# Side-chain swaps in a minibinder against YtxJ

Target, the bacillithiol system redox-active protein YtxJ from Bacillaceae: MAMQHITSKAEFDDYNKKDEFILLKHSNTCPISAYAYDQYVKFTEENPNFPAVYLVVQEDRALSNEIAETFHVKHESPQVIVFKNGNVAYHTSHRDITVEALEGAIQEQ

Starting binder, 81 residues: MKKMKIEKIKNYLKIYFGYIDKKTEKRLYKLLELLDEKDLDFVLEFFELMYENRDKYSAEEFKIIFEDFLIELEYSPKVNQ

Folding the sequences together gives this model.
């Protein structure tokens, strides 16, 4: 599996030191988030060298809220955020989380 | 229209998930007045999906899923205004 479950600000900050990475906010009880999770897994399998992390909103509420507050991105779940050079470069949510959308997003500069 | 989407969501709850208690029903109704069109579409999709998969979930399982769903909406900055 090419994606890591992160649970703390320290883990997030280590990833945010990279040139780029992608984060999924996942809800483990929501069927819409289950669909997005499947798409995200497929994306990470097709792009194994792109740094990928996820959090589970039920388990990682404090981290999830801190990210929304720090980067001024409305909290949603499921939600994907692409970070480039420490900044939000792209975010999408719900049914818009597809392999095609994520591959397009990581190719933009 | 937001009004039509709100009524459709309310009808979903009343017709197919009527076992949900009045406190939880009122909690949803309050949220619906605060949500934008995109979030209302998400709520509709949630109910459509839960109805389509109703054979997979008991009433007690649905109550847990629905509670978590409401919590996620409540953590949205728009809802906290």
């Amino acid at each position: 599996m090419a994606m890591q479950h992160i649970t703390s600000k320290a883990e997030f900050d280590d990833y945010n030191k990279k040139d780029e990475f992608i984060l999924l906010k996942h809800s483990n009880t929501c069927p819409i988030s289950a669909y997005a999770y499947d798409q995200y897994v497929k994306f990470t399998e097709e792009n194994p060298n792109f740094p990928a992390v996820y959090l589970v909103v039920q388990e990682d509420r404090a981290l999830s809220n801190e990210i929304a507050e720090t980067f001024h991105v409305k909290h949603e779940s499921p939600q994907v955020i692409v970070f480039k050079n420490g900044n939000v470069a792209y975010h999408t949510s719900h049914r818009d989380i597809t392999v095609e959308a994520l591959e397009g997003a990581i190719q933009e500069q | 229209m937001k009004k039509m989407k709100i009524e459709k969501i309310k009808n979903y709850l009343k017709i197919y998930f009527g076992y949900i208690d009045k406190k939880t029903e009122k909690r949803l109704y309050k949220l619906l007045e605060l949500l934008d069109e995109k979030d209302l579409d998400f709520v509709l999709e949630f109910f459509e999906l839960m109805y389509e998969n109703r054979d997979k979930y008991s009433a007690e399982e649905f109550k847990i899923i629905f509670e978590d769903f409401l919590i996620e909406l409540e953590y949205s900055p728009k809802v906290n205004q």

The binder met YtxJ through its third and fourth helices. Helix 3 lay against the target's Pro31, Ile32, Lys74, Ser93 and His94, while helix 4 reached the target's Thr29, Val57, Arg61, Asn65, His75 and Ser77. Every structure and binding outcome here was computed, not measured.

Each trial changed the binder and was compared with the current lead, initially the starting design.

## Trial 1: asparagine in place of Phe42

Phe42, on helix 3, rested against the target's Ile32 and His94. With asparagine, predicted binding was weaker. The variant could not be placed reliably, so the loss of nonpolar contact was only a possible cause.

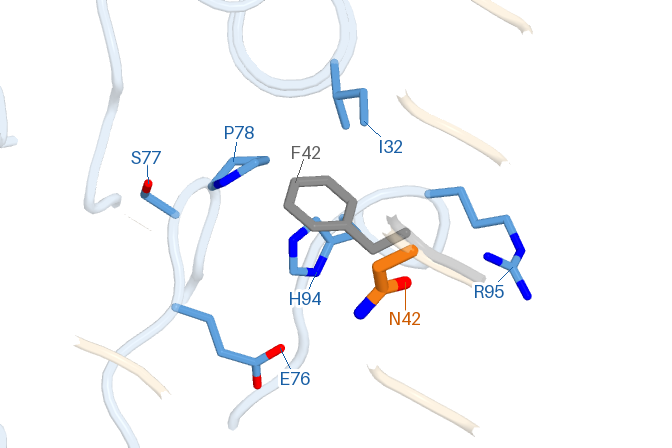
Asparagine in place of Phe42 near the target's Ile32 and His94, with the old side chain gray, the new one orange and target residues blue. In every panel, a dashed line is a polar contact in that particular model; the text follows the consensus of the predictions, so the two can differ.

## Trial 2: aspartate in place of Glu45

Glu45, on helix 3, only grazed the target's Ile32 and Arg95. Shortening it was predicted to strengthen binding, and this variant became the current lead. Asp45 formed a salt bridge with Arg95, perhaps because the shorter side chain positioned its charge better.

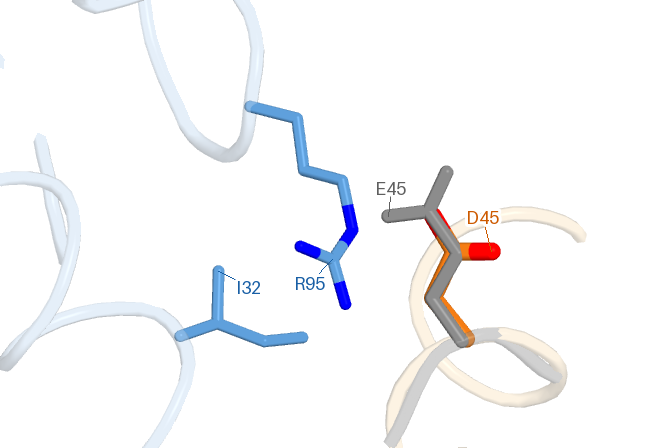
Aspartate in place of Glu45, with the target's Ile32 and Arg95.

## Trial 3: lysine in place of Glu72

Glu72, on helix 4, had a salt bridge to the target's Arg61, hydrogen bonds to its His75 and Ser77, and contact with its Val57. Lysine was expected to hurt greatly. No dependable pose emerged, but reversing the charge would presumably remove the bridge and repel the arginine.

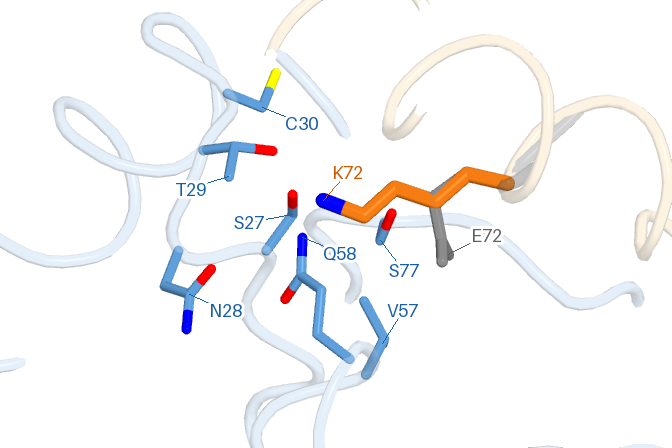
Lysine in place of Glu72, laid onto the earlier pose, near the target's Val57, Gln58 and Ser77.

## Trial 4: glycine in place of Ser76, glutamine in place of Val79

Ser76, on helix 4, brushed the target's Lys74 and His75, while Val79, in a loop, had no steady partner. Predicted binding was essentially unchanged, and neither swap was kept. Gln79 reached the target's Ala68, and the binder's Ile65 and Tyr75 gained contacts, apparently to little net effect.

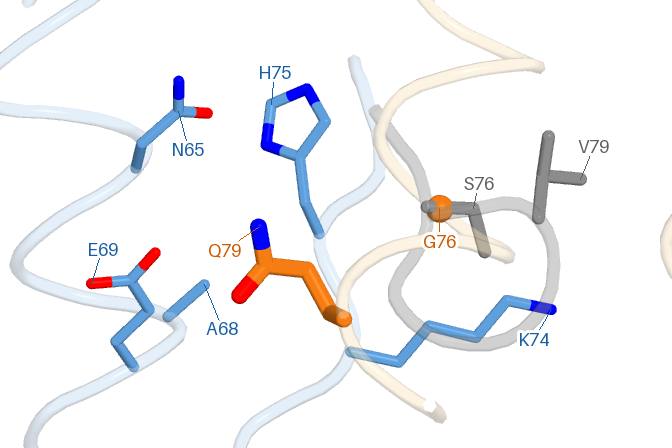
Glycine in place of Ser76 and glutamine in place of Val79, with the old binder laid onto the new pose, near the target's Ala68, Lys74 and His75.

## Trial 5: valine in place of Leu49, glycine in place of Ser76

Leu49, on helix 3, lay against the target's Pro31, and Ser76 skimmed its Lys74 and His75. The pair was expected to help, and both entered the current lead. Val49 still met Pro31, while the binder's Asp45 and Tyr75 gained contact with the target's Ile32 and His75, respectively. A smaller side chain may have let helix 3 settle closer, though neither swap was tested alone.

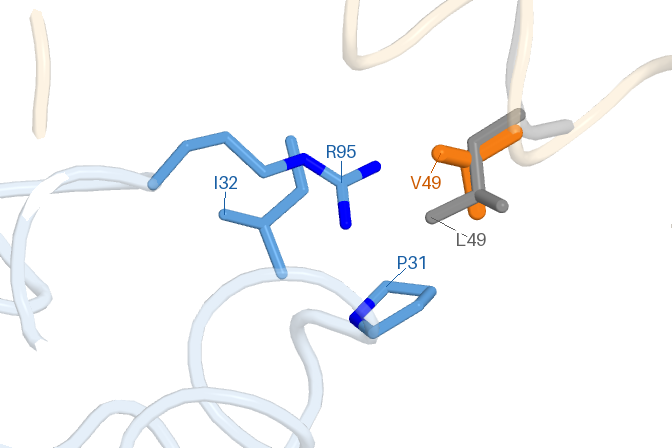
Valine in place of Leu49, with the target's Pro31, Ile32 and Arg95.

## Trial 6: asparagine in place of Phe42, glutamine in place of Val79

Phe42 touched the target's Ile32 and His94, and Val79 now touched its Ala68 and Glu69. Predicted binding was much weaker. Asn42 hydrogen-bonded to His94 but left Ile32, and Gln79 kept only Ala68. The binder's Glu72 also lost its hydrogen bond to the target's Ser77. The new bond may not have repaid these losses.

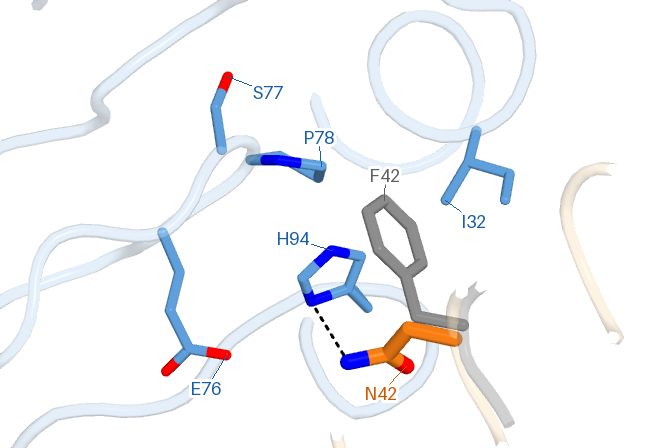
Asparagine in place of Phe42, with the target's Ile32, Ser77 and His94.

## Trial 7: glutamate in place of Lys8, asparagine in place of Phe42

Lys8, on helix 1, had no lasting target contact, while Phe42 leaned on the target's Ile32 and His94. These swaps were predicted to weaken binding sharply. Glu8 stayed off the interface, and Asn42 bonded to His94. The binder lost its Asp36 salt bridge to the target's Lys74 and its Glu72 bond to the target's Ser77. Asn42, common to several setbacks, was the likelier cause.

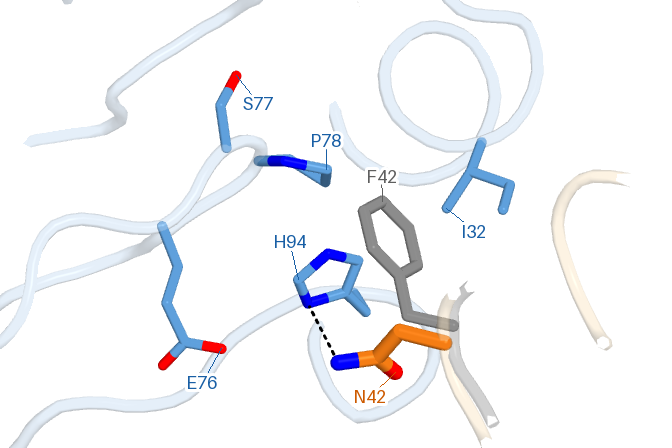
Asparagine in place of Phe42, near the target's Ile32, Glu76 and His94.

## Trial 8: leucine in place of Phe42, phenylalanine in place of Glu72

Phe42 covered the target's Ile32 and His94, and Glu72 bonded to its Arg61, His75 and Ser77. Predicted binding became far weaker, with no trustworthy pose. A phenyl ring could make none of the glutamate's polar bonds, a plausible cause, although Leu42 may have contributed.

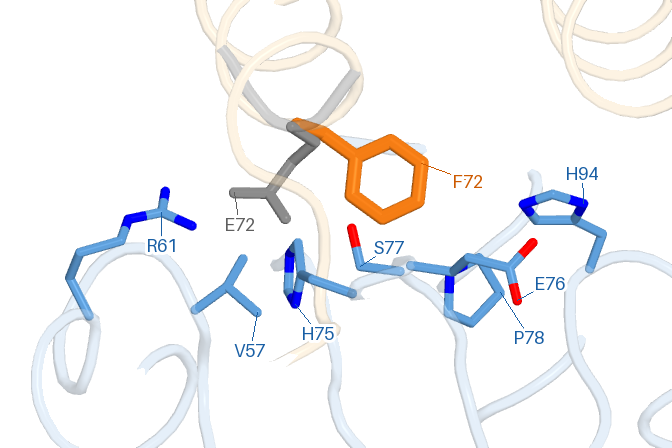
Phenylalanine in place of Glu72, laid onto the earlier pose, among the target's Val57, Arg61, His75 and Ser77.

## Trial 9: tryptophan in place of Asp36, methionine in place of Glu72

Asp36, in a loop, formed a salt bridge with the target's Lys74, as Glu72 did with its Arg61. The combination was expected to hurt badly, and the binder's placement was uncertain. Both swaps removed an acid facing a positive charge, so either could have been responsible.

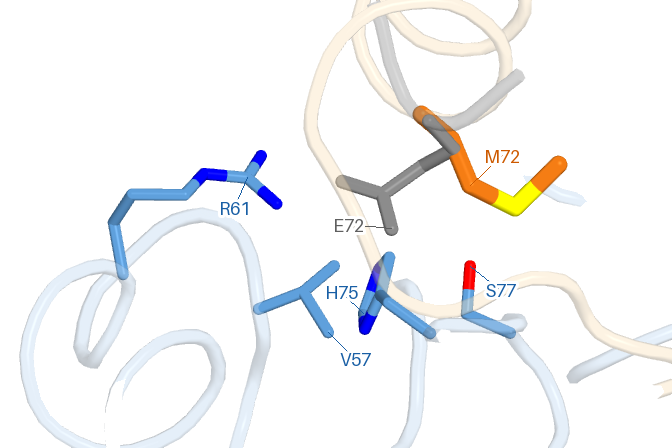
Methionine in place of Glu72, laid onto the earlier pose, near the target's Val57, Arg61, His75 and Ser77.

## Trial 10: glycine in place of Phe42, glutamine in place of Glu72

Phe42 contacted the target's Ile32 and His94, while Glu72 paired with its Arg61. Much weaker binding was predicted, without a reliable pose. Glutamine kept glutamate's shape but not its charge, and glycine removed a side chain and tends to loosen helices. Their effects could not be separated.

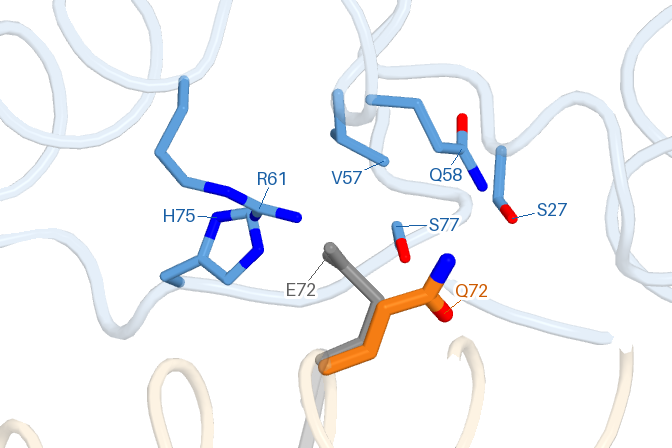
Glutamine in place of Glu72, laid onto the earlier pose, near the target's Arg61, His75 and Ser77.

## Trial 11: asparagine in place of Phe42, tyrosine in place of Pro77

Phe42 sat against the target's Ile32 and His94, while Pro77, on helix 4, had no steady contact. Predicted binding was much stronger, and both swaps joined the current lead.

Tyr77 lay along the target's Lys74 and hydrogen-bonded to it, and Asn42 bonded to His94. This came despite lost contacts from the binder's Lys38, Asp45 and Glu72 to the target's Glu76, Ile32 and Ser77, respectively. Given asparagine's earlier showings, tyrosine probably drove the gain, since its ring suits lysine's long nonpolar stem and its hydroxyl can accept a hydrogen bond. It was never added alone, however, and the swaps may have cooperated.

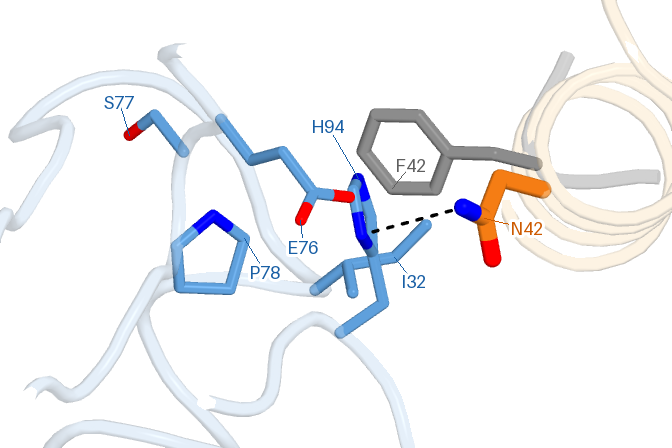
Asparagine in place of Phe42, with the target's Ile32, Glu76 and His94.

## Trial 12: glutamate in place of Asp45

Asp45 lay against the target's Arg95 and formed a salt bridge with it. Restoring glutamate was predicted to weaken binding. Glu45 kept the bridge and reached the target's Ile32, but the binder's Val49 came away from the target's Pro31. Aspartate's advantage therefore seemed to involve fit, beyond the bridge itself.

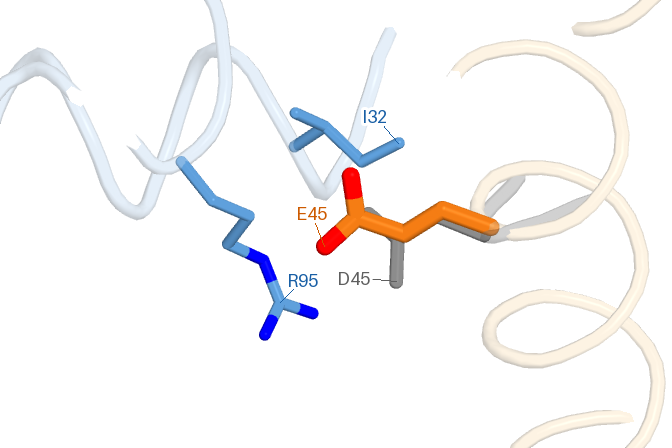
Glutamate in place of Asp45, with the target's Ile32 and Arg95.

## Trial 13: glutamate in place of Asp39, glutamine in place of Ile64

Asp39, on helix 3, paired with the target's Lys74 near its like-charged Glu76, and Ile64, on helix 4, grazed its Thr29. The swaps were expected to hurt. Glu39 kept the salt bridge, while Gln64 had no steady partner. The binder's Asp36 and Lys38 lost their bonds to the target's Lys74 and Ser93, so the longer acid may have disturbed its neighbors, though Gln64 could share responsibility.

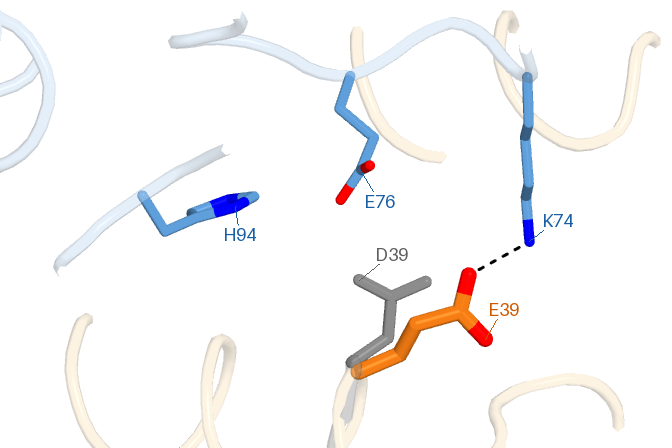
Glutamate in place of Asp39, with the target's Lys74, Glu76 and His94.

## Trial 14: leucine in place of Glu7, phenylalanine in place of Val49

Glu7, on helix 1, made no regular target contact, and Val49 touched the target's Pro31. Binding was predicted to be weaker. Leu7 remained off the interface. Phe49 met Pro31, as did the binder's Tyr57 and Ile65, but the binder's Asp68 lost its hydrogen bond to the target's Gln58. The bulky ring may have shifted the fit, although it was not tested alone.

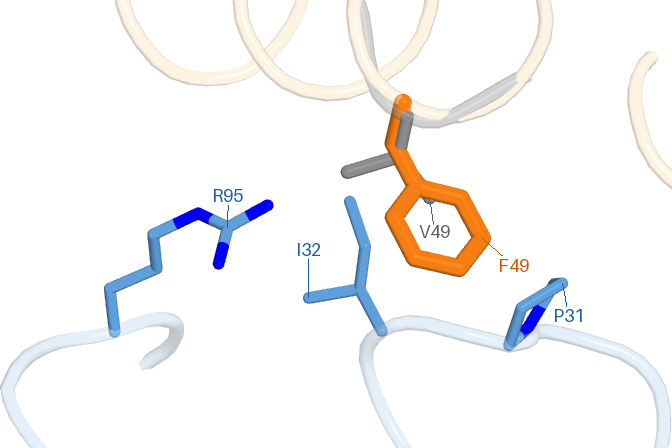
Phenylalanine in place of Val49, with the target's Pro31, Ile32 and Arg95.

## Trial 15: serine in place of Asp39, glutamine in place of Tyr57

Asp39 had its salt bridge to the target's Lys74, and the binder's Tyr57, in a loop, brushed the target's Pro31. Together these swaps weakened predicted binding. Ser39 offered Lys74 a hydrogen bond instead, and Gln57 had no steady contact. The bonds from the binder's Asp36 and Lys38 disappeared again, suggesting that they depended on aspartate at position 39.

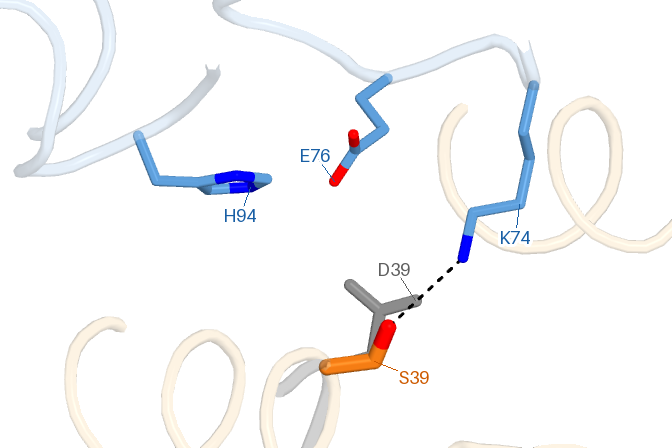
Serine in place of Asp39, with the target's Lys74, Glu76 and His94.

## Trial 16: arginine in place of Tyr77

Tyr77 rested on the target's Lys74 and hydrogen-bonded to it. With arginine, predicted binding was far weaker. Arg77 put a positive charge beside Lys74, and the binder's Asp36 lost its bridge to that lysine, among other shifts. Repulsion and the loss of tyrosine's contacts probably both mattered.

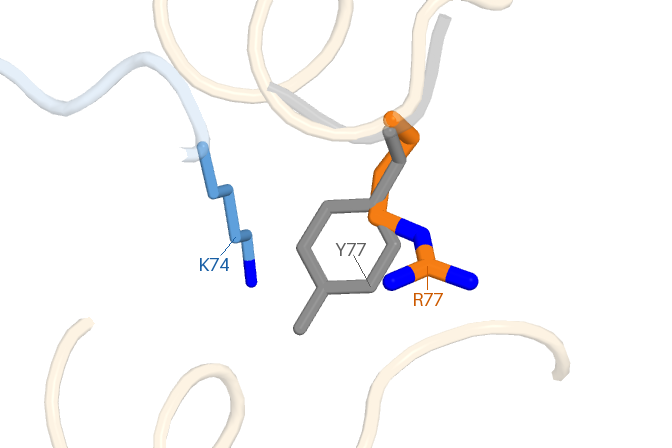
Arginine in place of Tyr77, beside the target's Lys74.

## Trial 17: serine in place of Ile65

Ile65, on helix 4, lightly touched the target's Thr29 and Pro31. Serine was expected to hurt. It nevertheless hydrogen-bonded to the backbone of Thr29, and contacts grew with the target's Cys30, Pro31 and Ile32. These gains did not explain the outcome.

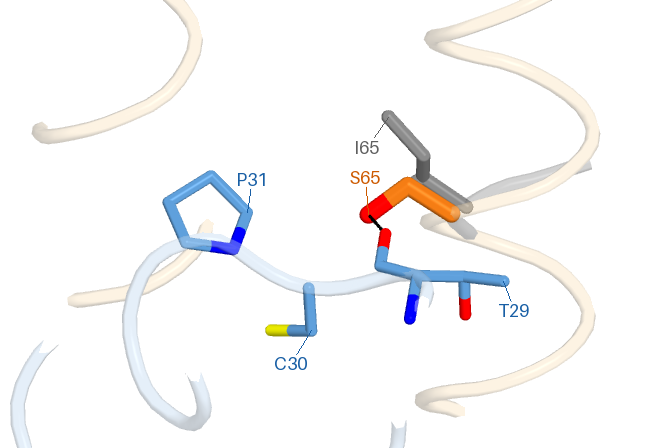
Serine in place of Ile65, with the target's Thr29, Cys30 and Pro31.

## Trial 18: methionine in place of Asn42, glutamine in place of Phe46

Asn42 hydrogen-bonded to the target's His94, and Phe46, also on helix 3, skimmed its Ile32. The pair was predicted to weaken binding. Met42 touched His94 without the hydrogen bond, and Gln46 made only glancing contacts. Although helix 4 gained contacts, the binder's Asp36, Lys38 and Met50 lost theirs. Either swap may have unsettled helix 3.

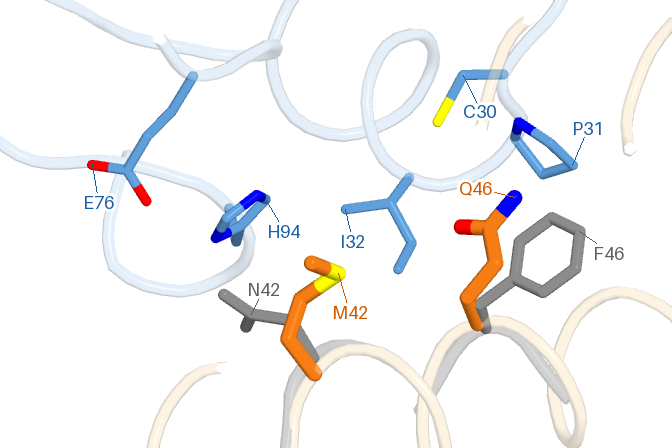
Methionine in place of Asn42 and glutamine in place of Phe46, near the target's Pro31, Ile32 and His94.

## The final design

The best design came from trial 11 and carried Asn42, Asp45, Val49, Gly76 and Tyr77. Its predicted binding was much stronger than the starting design's, and its interface was modelled with confidence.

Final binder: MKKMKIEKIKNYLKIYFGYIDKKTEKRLYKLLELLDEKDLDNVLDFFEVMYENRDKYSAEEFKIIFEDFLIELEYGYKVNQ

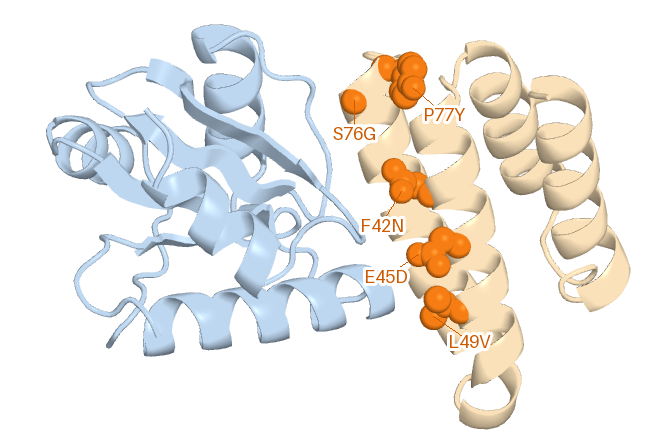
The final complex, with the target pale blue, the binder pale orange and side chains that differ from the start as orange spheres.

## What the predictions favor against YtxJ

The predictions favored acids facing the target's positive charges: binder Glu72 at Arg61, Asp45 at Arg95, and Asp36 and Asp39 at Lys74. Every variant lacking Glu72 fared far worse, though only lysine was tried alone. At position 45, aspartate did better than the longer glutamate.

The target's Lys74 also suited tyrosine at binder position 77, and asparagine at 42, facing the target's His94, was favored only alongside that tyrosine. The target's Pro31 took nonpolar contact from binder Val49 and Met50, with a small side chain tentatively preferred at 49. Binder Lys38, Asp68 and Tyr75 completed the interface but were never varied.

The predictions argued against positive charge at binder positions 72 and 77, serine at 65 and, less certainly, bulk at 49 or replacing Asp39. An added contact did not by itself mean stronger predicted binding, and often came with the loss of an existing one.